# Shaping a nanobody against L antigen family member 3

The target, L antigen family member 3: MEALPLHFQLDVPFPCSTEAQIAHNSLSPDAEPRKGGVSRTLSVQDNVLSVHWQADEARILRVSVGSFLEHLSLVVRTMDRFGPALSDS

The starting binder, a 124-residue nanobody: DVQLVESGGGLVHPGGSLRLSCAASGRSFRTYAMGWFRQAPGKDREFVAAITVSDGSTYYADSVQGRFTISRDNDKNSVYLQMNSLKPEDTAVYYCAAAFVTGSPSDEIFYLYWGRGTQVTVSS

Predicted structure:
């Protein structure tokens, strides 16, 4: 069941606040990838990147979330490649 | 980079058991959950089982509930799938996967890293 506007939130934990902030900065420039009906807000608290969507339709929401997850995957893989220098576990 | 390597697959008679292992190499401290998925010939990949890293909660597909057990080994950064009472319909390639975001452990879209798979064949 969908009501207008629709809301969705996703949390992405990182090993430290520096990585969360880097991911935030890398992902922020494309806050509105399609005209009309969806917005996306990114924020960082401690080591968690939070993303909140507001959308007019479920279809538009699903596309925007999917696109974000694809972009996030690239960012995370890049950080994992350089991660031995940042890892302390 | 994170790599996942499955092992323990093979051929087994119906009613038998196998234990699958998945070892993570590289940095895996971003992993929120680890899971097993399987794909039989001509079918879509389906969820089998998952375990969360934070509290060890486990999740199972209905088709394997009570027969399969997922567990973690903190010392080796590994996850295991104990498969008992195997049936011919369990025949599939089994994939280990790791999730990096909060979401449903049964939904494959939240799993960012995947192994190459290990074959399990249950046959007379």

The site combines a target strand, Phe8 to Pro13, the loop residues Phe14 and Pro15, and a helical surface that includes hydrophobic Val65, Leu69, Leu72 and Val76 and charged Glu19, Arg62, Asp80 and Arg81. Numbering runs sequentially along each chain, without an antibody scheme.

All structures and outcomes here come from structure prediction, so real binding may differ. The starting design has no reliably predicted position on the target.

## Round 1

Problem: What happens when the binder's third hypervariable loop, CDR3, takes two replacements, threonine 102 to asparagine and serine 104 to proline?

Solution: Predicted binding is improved, and both replacements are kept. The binder now settles into place, with Asn102 hydrogen bonding to the backbone and side chain of target Asp11, and Pro104 resting against target Phe8. An amide suits a strand's polar groups, and proline offers an aromatic ring a nonpolar surface, but either replacement could account for the gain.

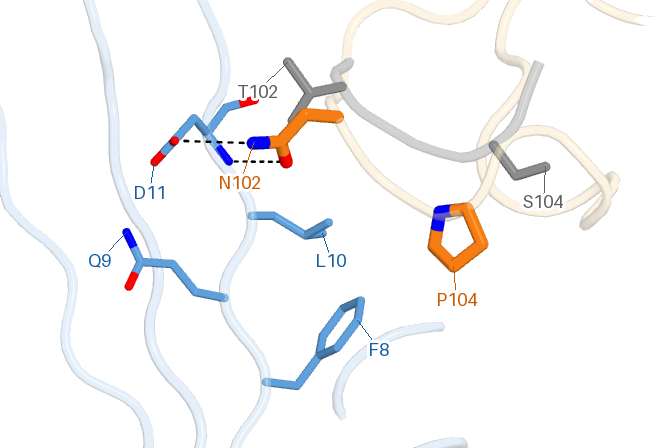
Threonine 102 to asparagine and serine 104 to proline, with old side chains gray, new ones orange and target Phe8 to Asp11 blue. Dashes in these pictures mark polar contacts in a single prediction; some don't hold up in repeat predictions, and the text doesn't count them.

## Round 2

Problem: Does it matter if CDR3 trades one hydrophobic residue for another, isoleucine 109 to methionine?

Solution: The modelled interaction gets stronger, making this the best design so far. Ile109 meets only target Leu69, whereas Met109 also reaches target Arg62 and Val65. Its longer, unbranched chain probably follows the helix surface more closely.

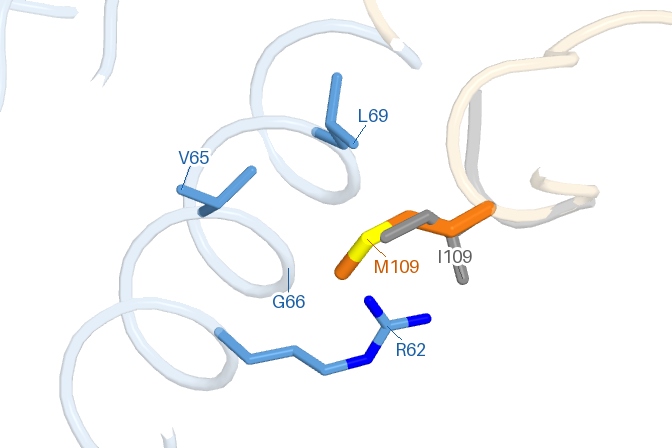
Isoleucine 109 to methionine, beside target Arg62, Val65, Gly66 and Leu69.

## Round 3

Problem: How does the binder fare with serine 28 to asparagine in CDR1, plus valine 101 to leucine and tyrosine 113 to tryptophan in CDR3?

Solution: It is a poorer predicted binder, and the replacements are dropped. Leu101 keeps valine's contacts with target Leu10 and Val12 but loses Leu69. Next door, binder Asn102 loses its contact with target Leu10 and its bond to the Asp11 side chain, suggesting that leucine displaces the loop. The blame may be shared, although Trp113 sits closer against target Val76 and position 28 still grazes target Pro15.

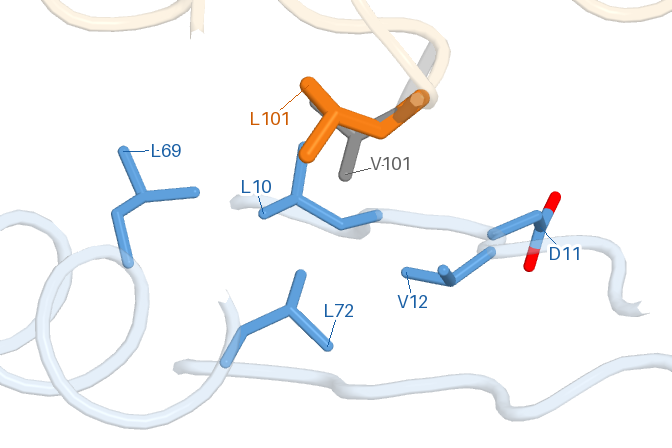
Valine 101 to leucine, with target Leu10, Val12 and Leu69.

## Round 4

Problem: What follows from a lone CDR3 replacement, phenylalanine 110 to leucine?

Solution: Predicted binding is greatly reduced, so Phe110 stays. Its ring bridges Phe8 and Leu10 on the target's strand and Val65 and Leu69 on its helix. With leucine, the binder cannot be placed reliably, perhaps because the smaller side chain cannot span both surfaces.

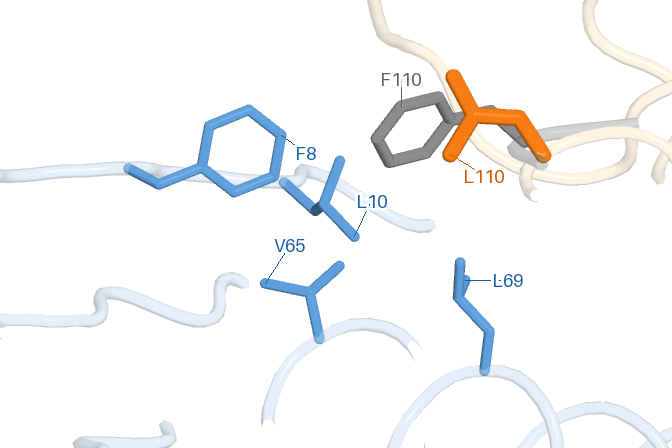
Phenylalanine 110 to leucine, among target Phe8, Leu10, Val65 and Leu69.

## Round 5

Problem: Suppose CDR3 receives two aromatic rings, proline 104 to phenylalanine and aspartate 107 to tyrosine. What would you expect?

Solution: The modelled interaction gets much weaker, and neither is kept. Phe104 only brushes target Phe8, where proline sits snugly. Asp107 forms a salt bridge with target Arg62, while uncharged Tyr107 finds no lasting partner. These losses apparently outweigh a new contact between binder Leu112 and target Ser73.

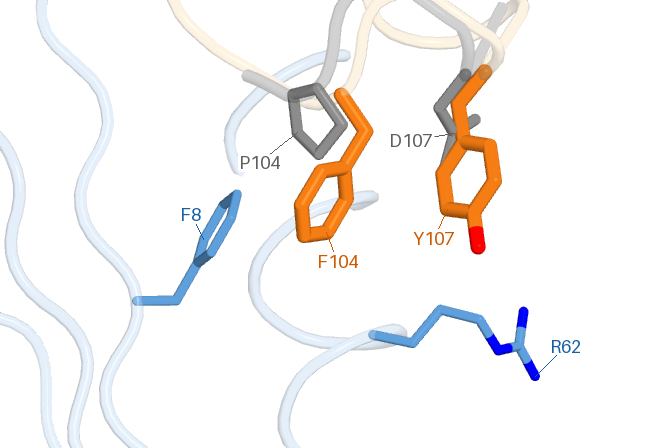
Proline 104 to phenylalanine and aspartate 107 to tyrosine, with target Phe8 and Arg62.

## Round 6

Problem: What about serine 28 to glutamate in CDR1, with valine 101 to glutamine in CDR3?

Solution: This is a far poorer predicted binder, with no dependable placement, and it is discarded. Ser28 hardly meets target Pro15, but Val101 nestles among target Leu10, Val12 and Leu69. A polar amide in that hydrophobic patch is the likelier cause, though the two effects cannot be separated.

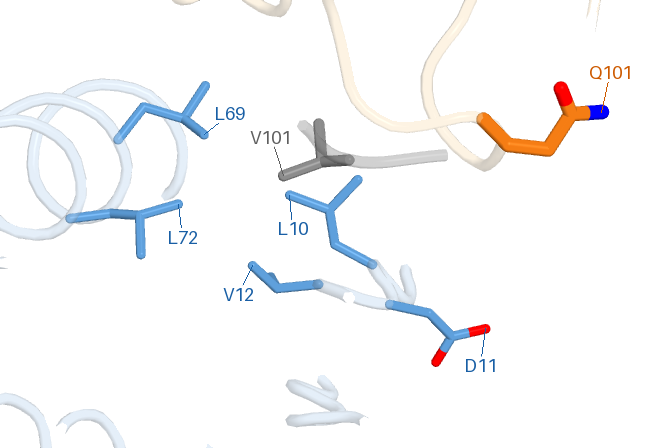
Valine 101 to glutamine, laid onto the earlier design's pose near target Leu10, Val12 and Leu69.

## Round 7

Problem: How does CDR3 respond to phenylalanine 110 to serine?

Solution: Predicted binding is sharply reduced, and phenylalanine remains. No convincing complex forms, probably because a small hydroxyl side chain cannot cover target Phe8, Leu10, Val65 and Leu69. Since leucine also fails here, size and shape seem to matter alongside hydrophobicity.

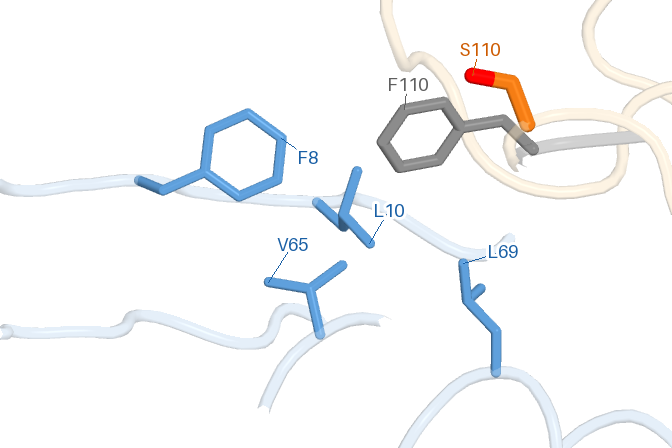
Phenylalanine 110 to serine, overlaid on the earlier pose with target Phe8, Leu10, Val65 and Leu69.

## Round 8

Problem: Consider asparagine 102 to leucine and tyrosine 113 to proline, both in CDR3. Which way does the prediction go?

Solution: The modelled interaction gets far weaker, the binder's position becomes uncertain, and both are rejected. Leucine cannot reproduce the side-chain hydrogen bonds from Asn102 to target Asp11. Tyr113 only skims target Val76, Arg77 and Asp80, but proline there could also distort the base of the loop.

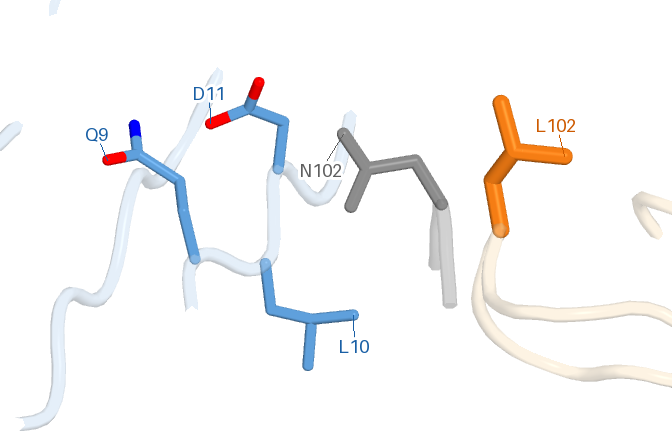
Asparagine 102 to leucine, beside target Gln9, Leu10 and Asp11.

## Round 9

Problem: What does adding a side chain in CDR3, glycine 103 to leucine, do?

Solution: It gives a much poorer predicted binder with no settled position, so glycine stays. Gly103 scarcely meets target Leu10, and that contact does not explain the loss. There may be no room for leucine, or the loop may need backbone angles that favor glycine.

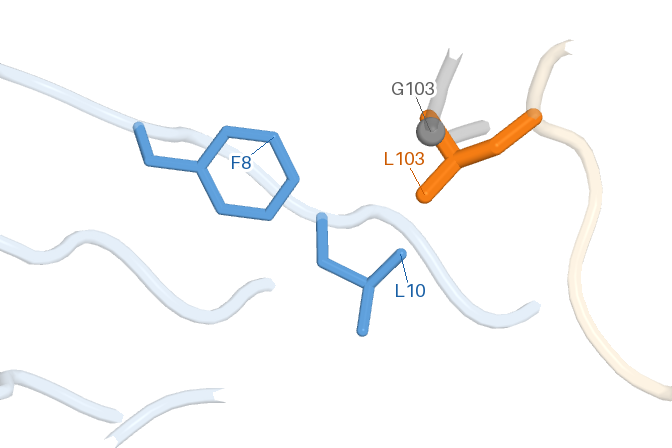
Glycine 103 to leucine, near target Phe8 and Leu10.

## Round 10

Problem: CDR3 now takes phenylalanine 100 to valine, valine 101 to glutamate and leucine 112 to phenylalanine. What is their joint effect?

Solution: Predicted binding is greatly reduced, no reliable arrangement emerges, and none is kept. Beforehand, Phe100 leans on target Val76 and Leu112 lightly touches target Leu69 and Leu72. Changing either could hurt, but the chief suspect is Glu101, which would bury a charge against target Leu10, Val12 and Leu69.

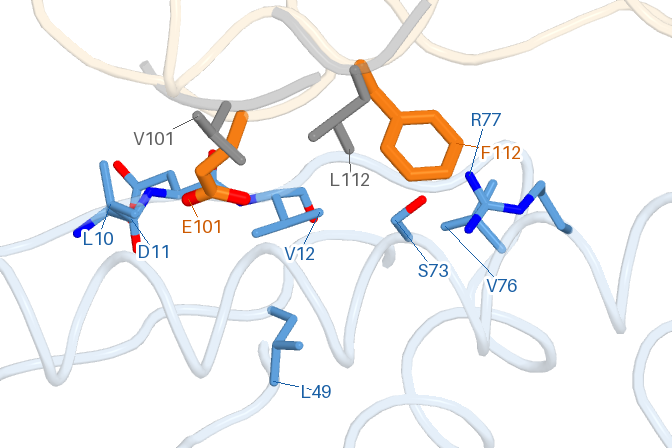
Valine 101 to glutamate and leucine 112 to phenylalanine, laid onto the earlier pose with target Leu10, Val12, Ser73 and Val76.

## Round 11

Problem: Where do methionine 109 to leucine and tyrosine 113 to leucine, both in CDR3, leave the design?

Solution: The modelled interaction gets much weaker, with no trustworthy placement, and the pair is dropped. Branched leucine may, like isoleucine, lack methionine's reach across target Arg62, Val65 and Leu69. Losing binder Tyr113 may also matter, despite its faint contacts.

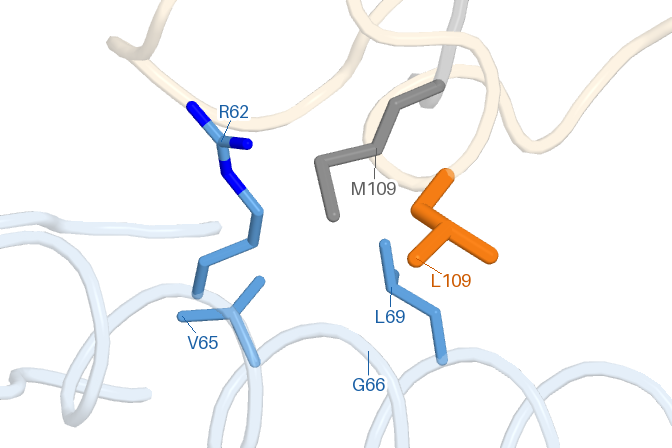
Methionine 109 to leucine, with target Arg62, Val65, Gly66 and Leu69.

## Round 12

Problem: What if CDR3 gains a positive charge through asparagine 102 to lysine?

Solution: Predicted binding is reduced, so asparagine is retained. Lysine might be expected to pair with target Asp11, yet it merely grazes target Leu10, and the hydrogen bonds to Asp11 disappear. An added contact between binder Met109 and target Gly66 does not compensate. The short amide's geometry seems to count for more than opposite charge.

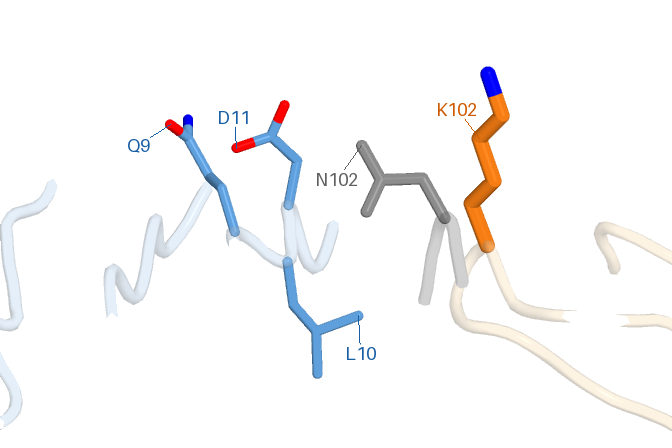
Asparagine 102 to lysine, beside target Gln9, Leu10 and Asp11.

## Round 13

Problem: What comes of pairing serine 28 to asparagine in CDR1 with phenylalanine 100 to tryptophan in CDR3?

Solution: Predicted binding is essentially unchanged, and the round 2 design remains the best so far. Trp100 rests on target Val76 as phenylalanine does, while position 28 loses its slight touch on target Pro15. Binder Tyr32 gains contact with target Pro13, but Asn102 loses its backbone-to-backbone hydrogen bond with target Asp11, possibly an even trade.

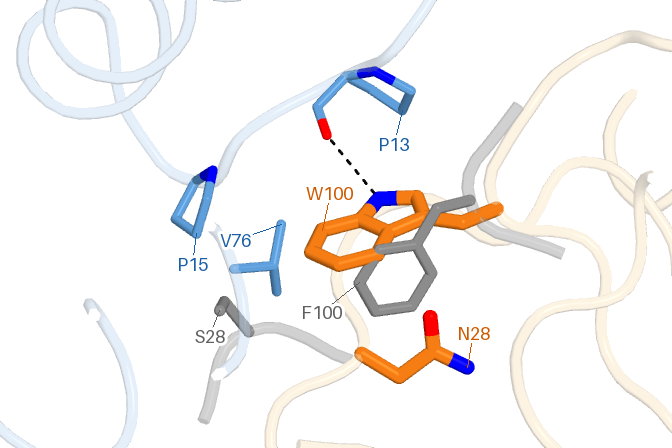
Phenylalanine 100 to tryptophan and serine 28 to asparagine, with target Pro13, Pro15 and Val76.

## Round 14

Problem: How do proline 104 to leucine and leucine 112 to glycine play out in CDR3?

Solution: The variant is a poorer predicted binder and is set aside. Leu104 does not maintain proline's contact with target Phe8, and Gly112 brushes target Arg77 instead of Leu69 and Leu72. Removing proline and adding glycine could each loosen the loop as well.

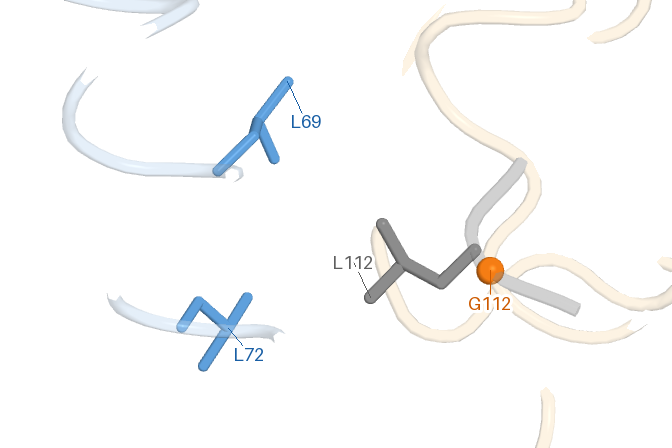
Leucine 112 to glycine, near target Leu69 and Leu72.

## Round 15

Problem: Take serine 28 to threonine and arginine 30 to leucine in CDR1, with phenylalanine 100 to arginine in CDR3. What would you expect?

Solution: The modelled interaction gets much stronger, and all three are carried forward. Where Arg30 has no steady partner, Leu30 lies against target Pro13, Phe14 and Pro15, a nonpolar stretch suited to leucine. Position 100 gives up target Val76 for a hydrogen bond from arginine to the backbone of target Pro13. Thr28 makes no lasting contact, so the other two are likelier contributors, though neither is tested alone.

Elsewhere, binder Tyr32 and Leu112 gain contacts with target Pro13 and Ser73 respectively, while Asn102 loses its backbone-to-backbone bond with target Asp11.

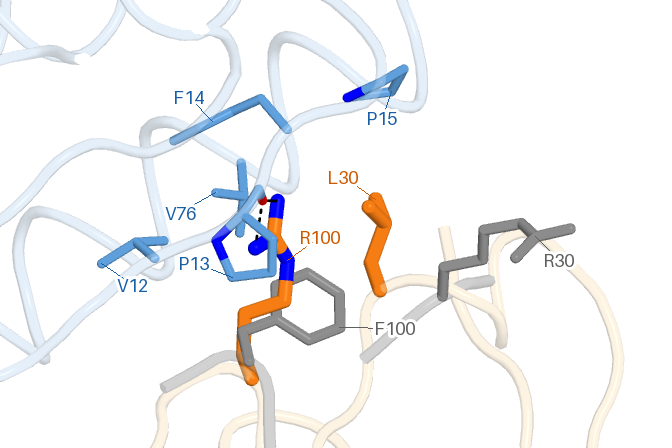
Phenylalanine 100 to arginine and arginine 30 to leucine, with target Val12 to Pro15 and Val76.

## Round 16

Problem: What results from tyrosine 32 to valine in CDR1, plus asparagine 102 to aspartate and leucine 112 to arginine in CDR3?

Solution: Predicted binding is severely reduced, the binder has no clear position, and none is kept. Asp102 would face a like charge in target Asp11. Arg112 would put a charge where leucine fits against target Leu72 and Ser73, and Val32 may be too short to reach target Pro13 as tyrosine does. Any of these could contribute.

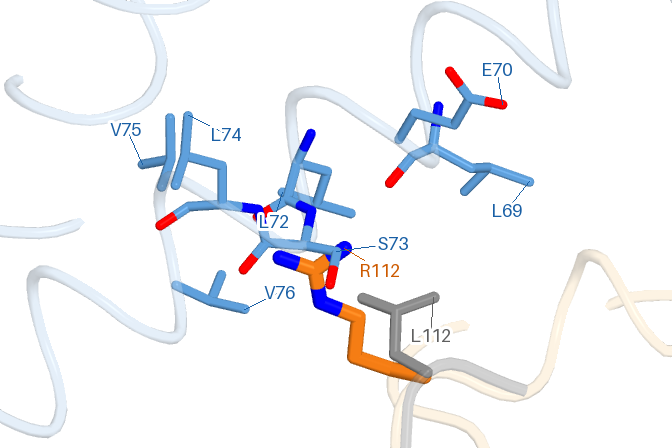
Leucine 112 to arginine, overlaid on the earlier pose with target Leu69, Leu72, Ser73 and Val76.

## What this target wants

The best design overall comes from round 15 and is a far better predicted binder than the start, with a confidently modelled interface. It carries Thr28, Leu30, Arg100, Asn102, Pro104 and Met109.

Its sequence: DVQLVESGGGLVHPGGSLRLSCAASGRTFLTYAMGWFRQAPGKDREFVAAITVSDGSTYYADSVQGRFTISRDNDKNSVYLQMNSLKPEDTAVYYCAAARVNGPPSDEMFYLYWGRGTQVTVSS

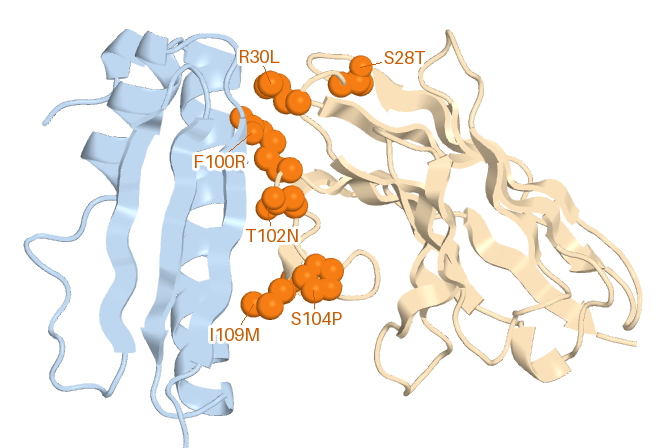
The final complex, with the target pale blue, the binder pale orange and side chains that differ from the start as orange spheres.

The predictions favor a hydrophobic CDR3 core across the target's strand and helix: compact valine at 101, flexible methionine at 109 and an aromatic ring at 110, with Leu112 alongside. Along the strand, they favor a neutral amide at binder position 102 for target Asp11, glycine at 103 and proline at 104 against target Phe8. Single replacements support the choices at 102, 103, 109 and 110, while the others rest on combined changes.

Around target Pro13 to Pro15, the favored design supplies nonpolar surface from Phe29, Leu30 and Tyr32, and a hydrogen bond from Arg100. Salt bridges complete the modelled interface: binder Asp107 with target Arg62, binder Arg27 with target Glu19 and Asp80, and binder Asp1 with target Arg81. Binder positions 1, 27 and 29 are never varied, so their importance is untested.

The predictions argue against shrinking the binder's Phe110, putting bulk at 103 or swapping Asn102 for a charged residue. More tentatively, they disfavor polar side chains at 101 and giving up Pro104 or Asp107.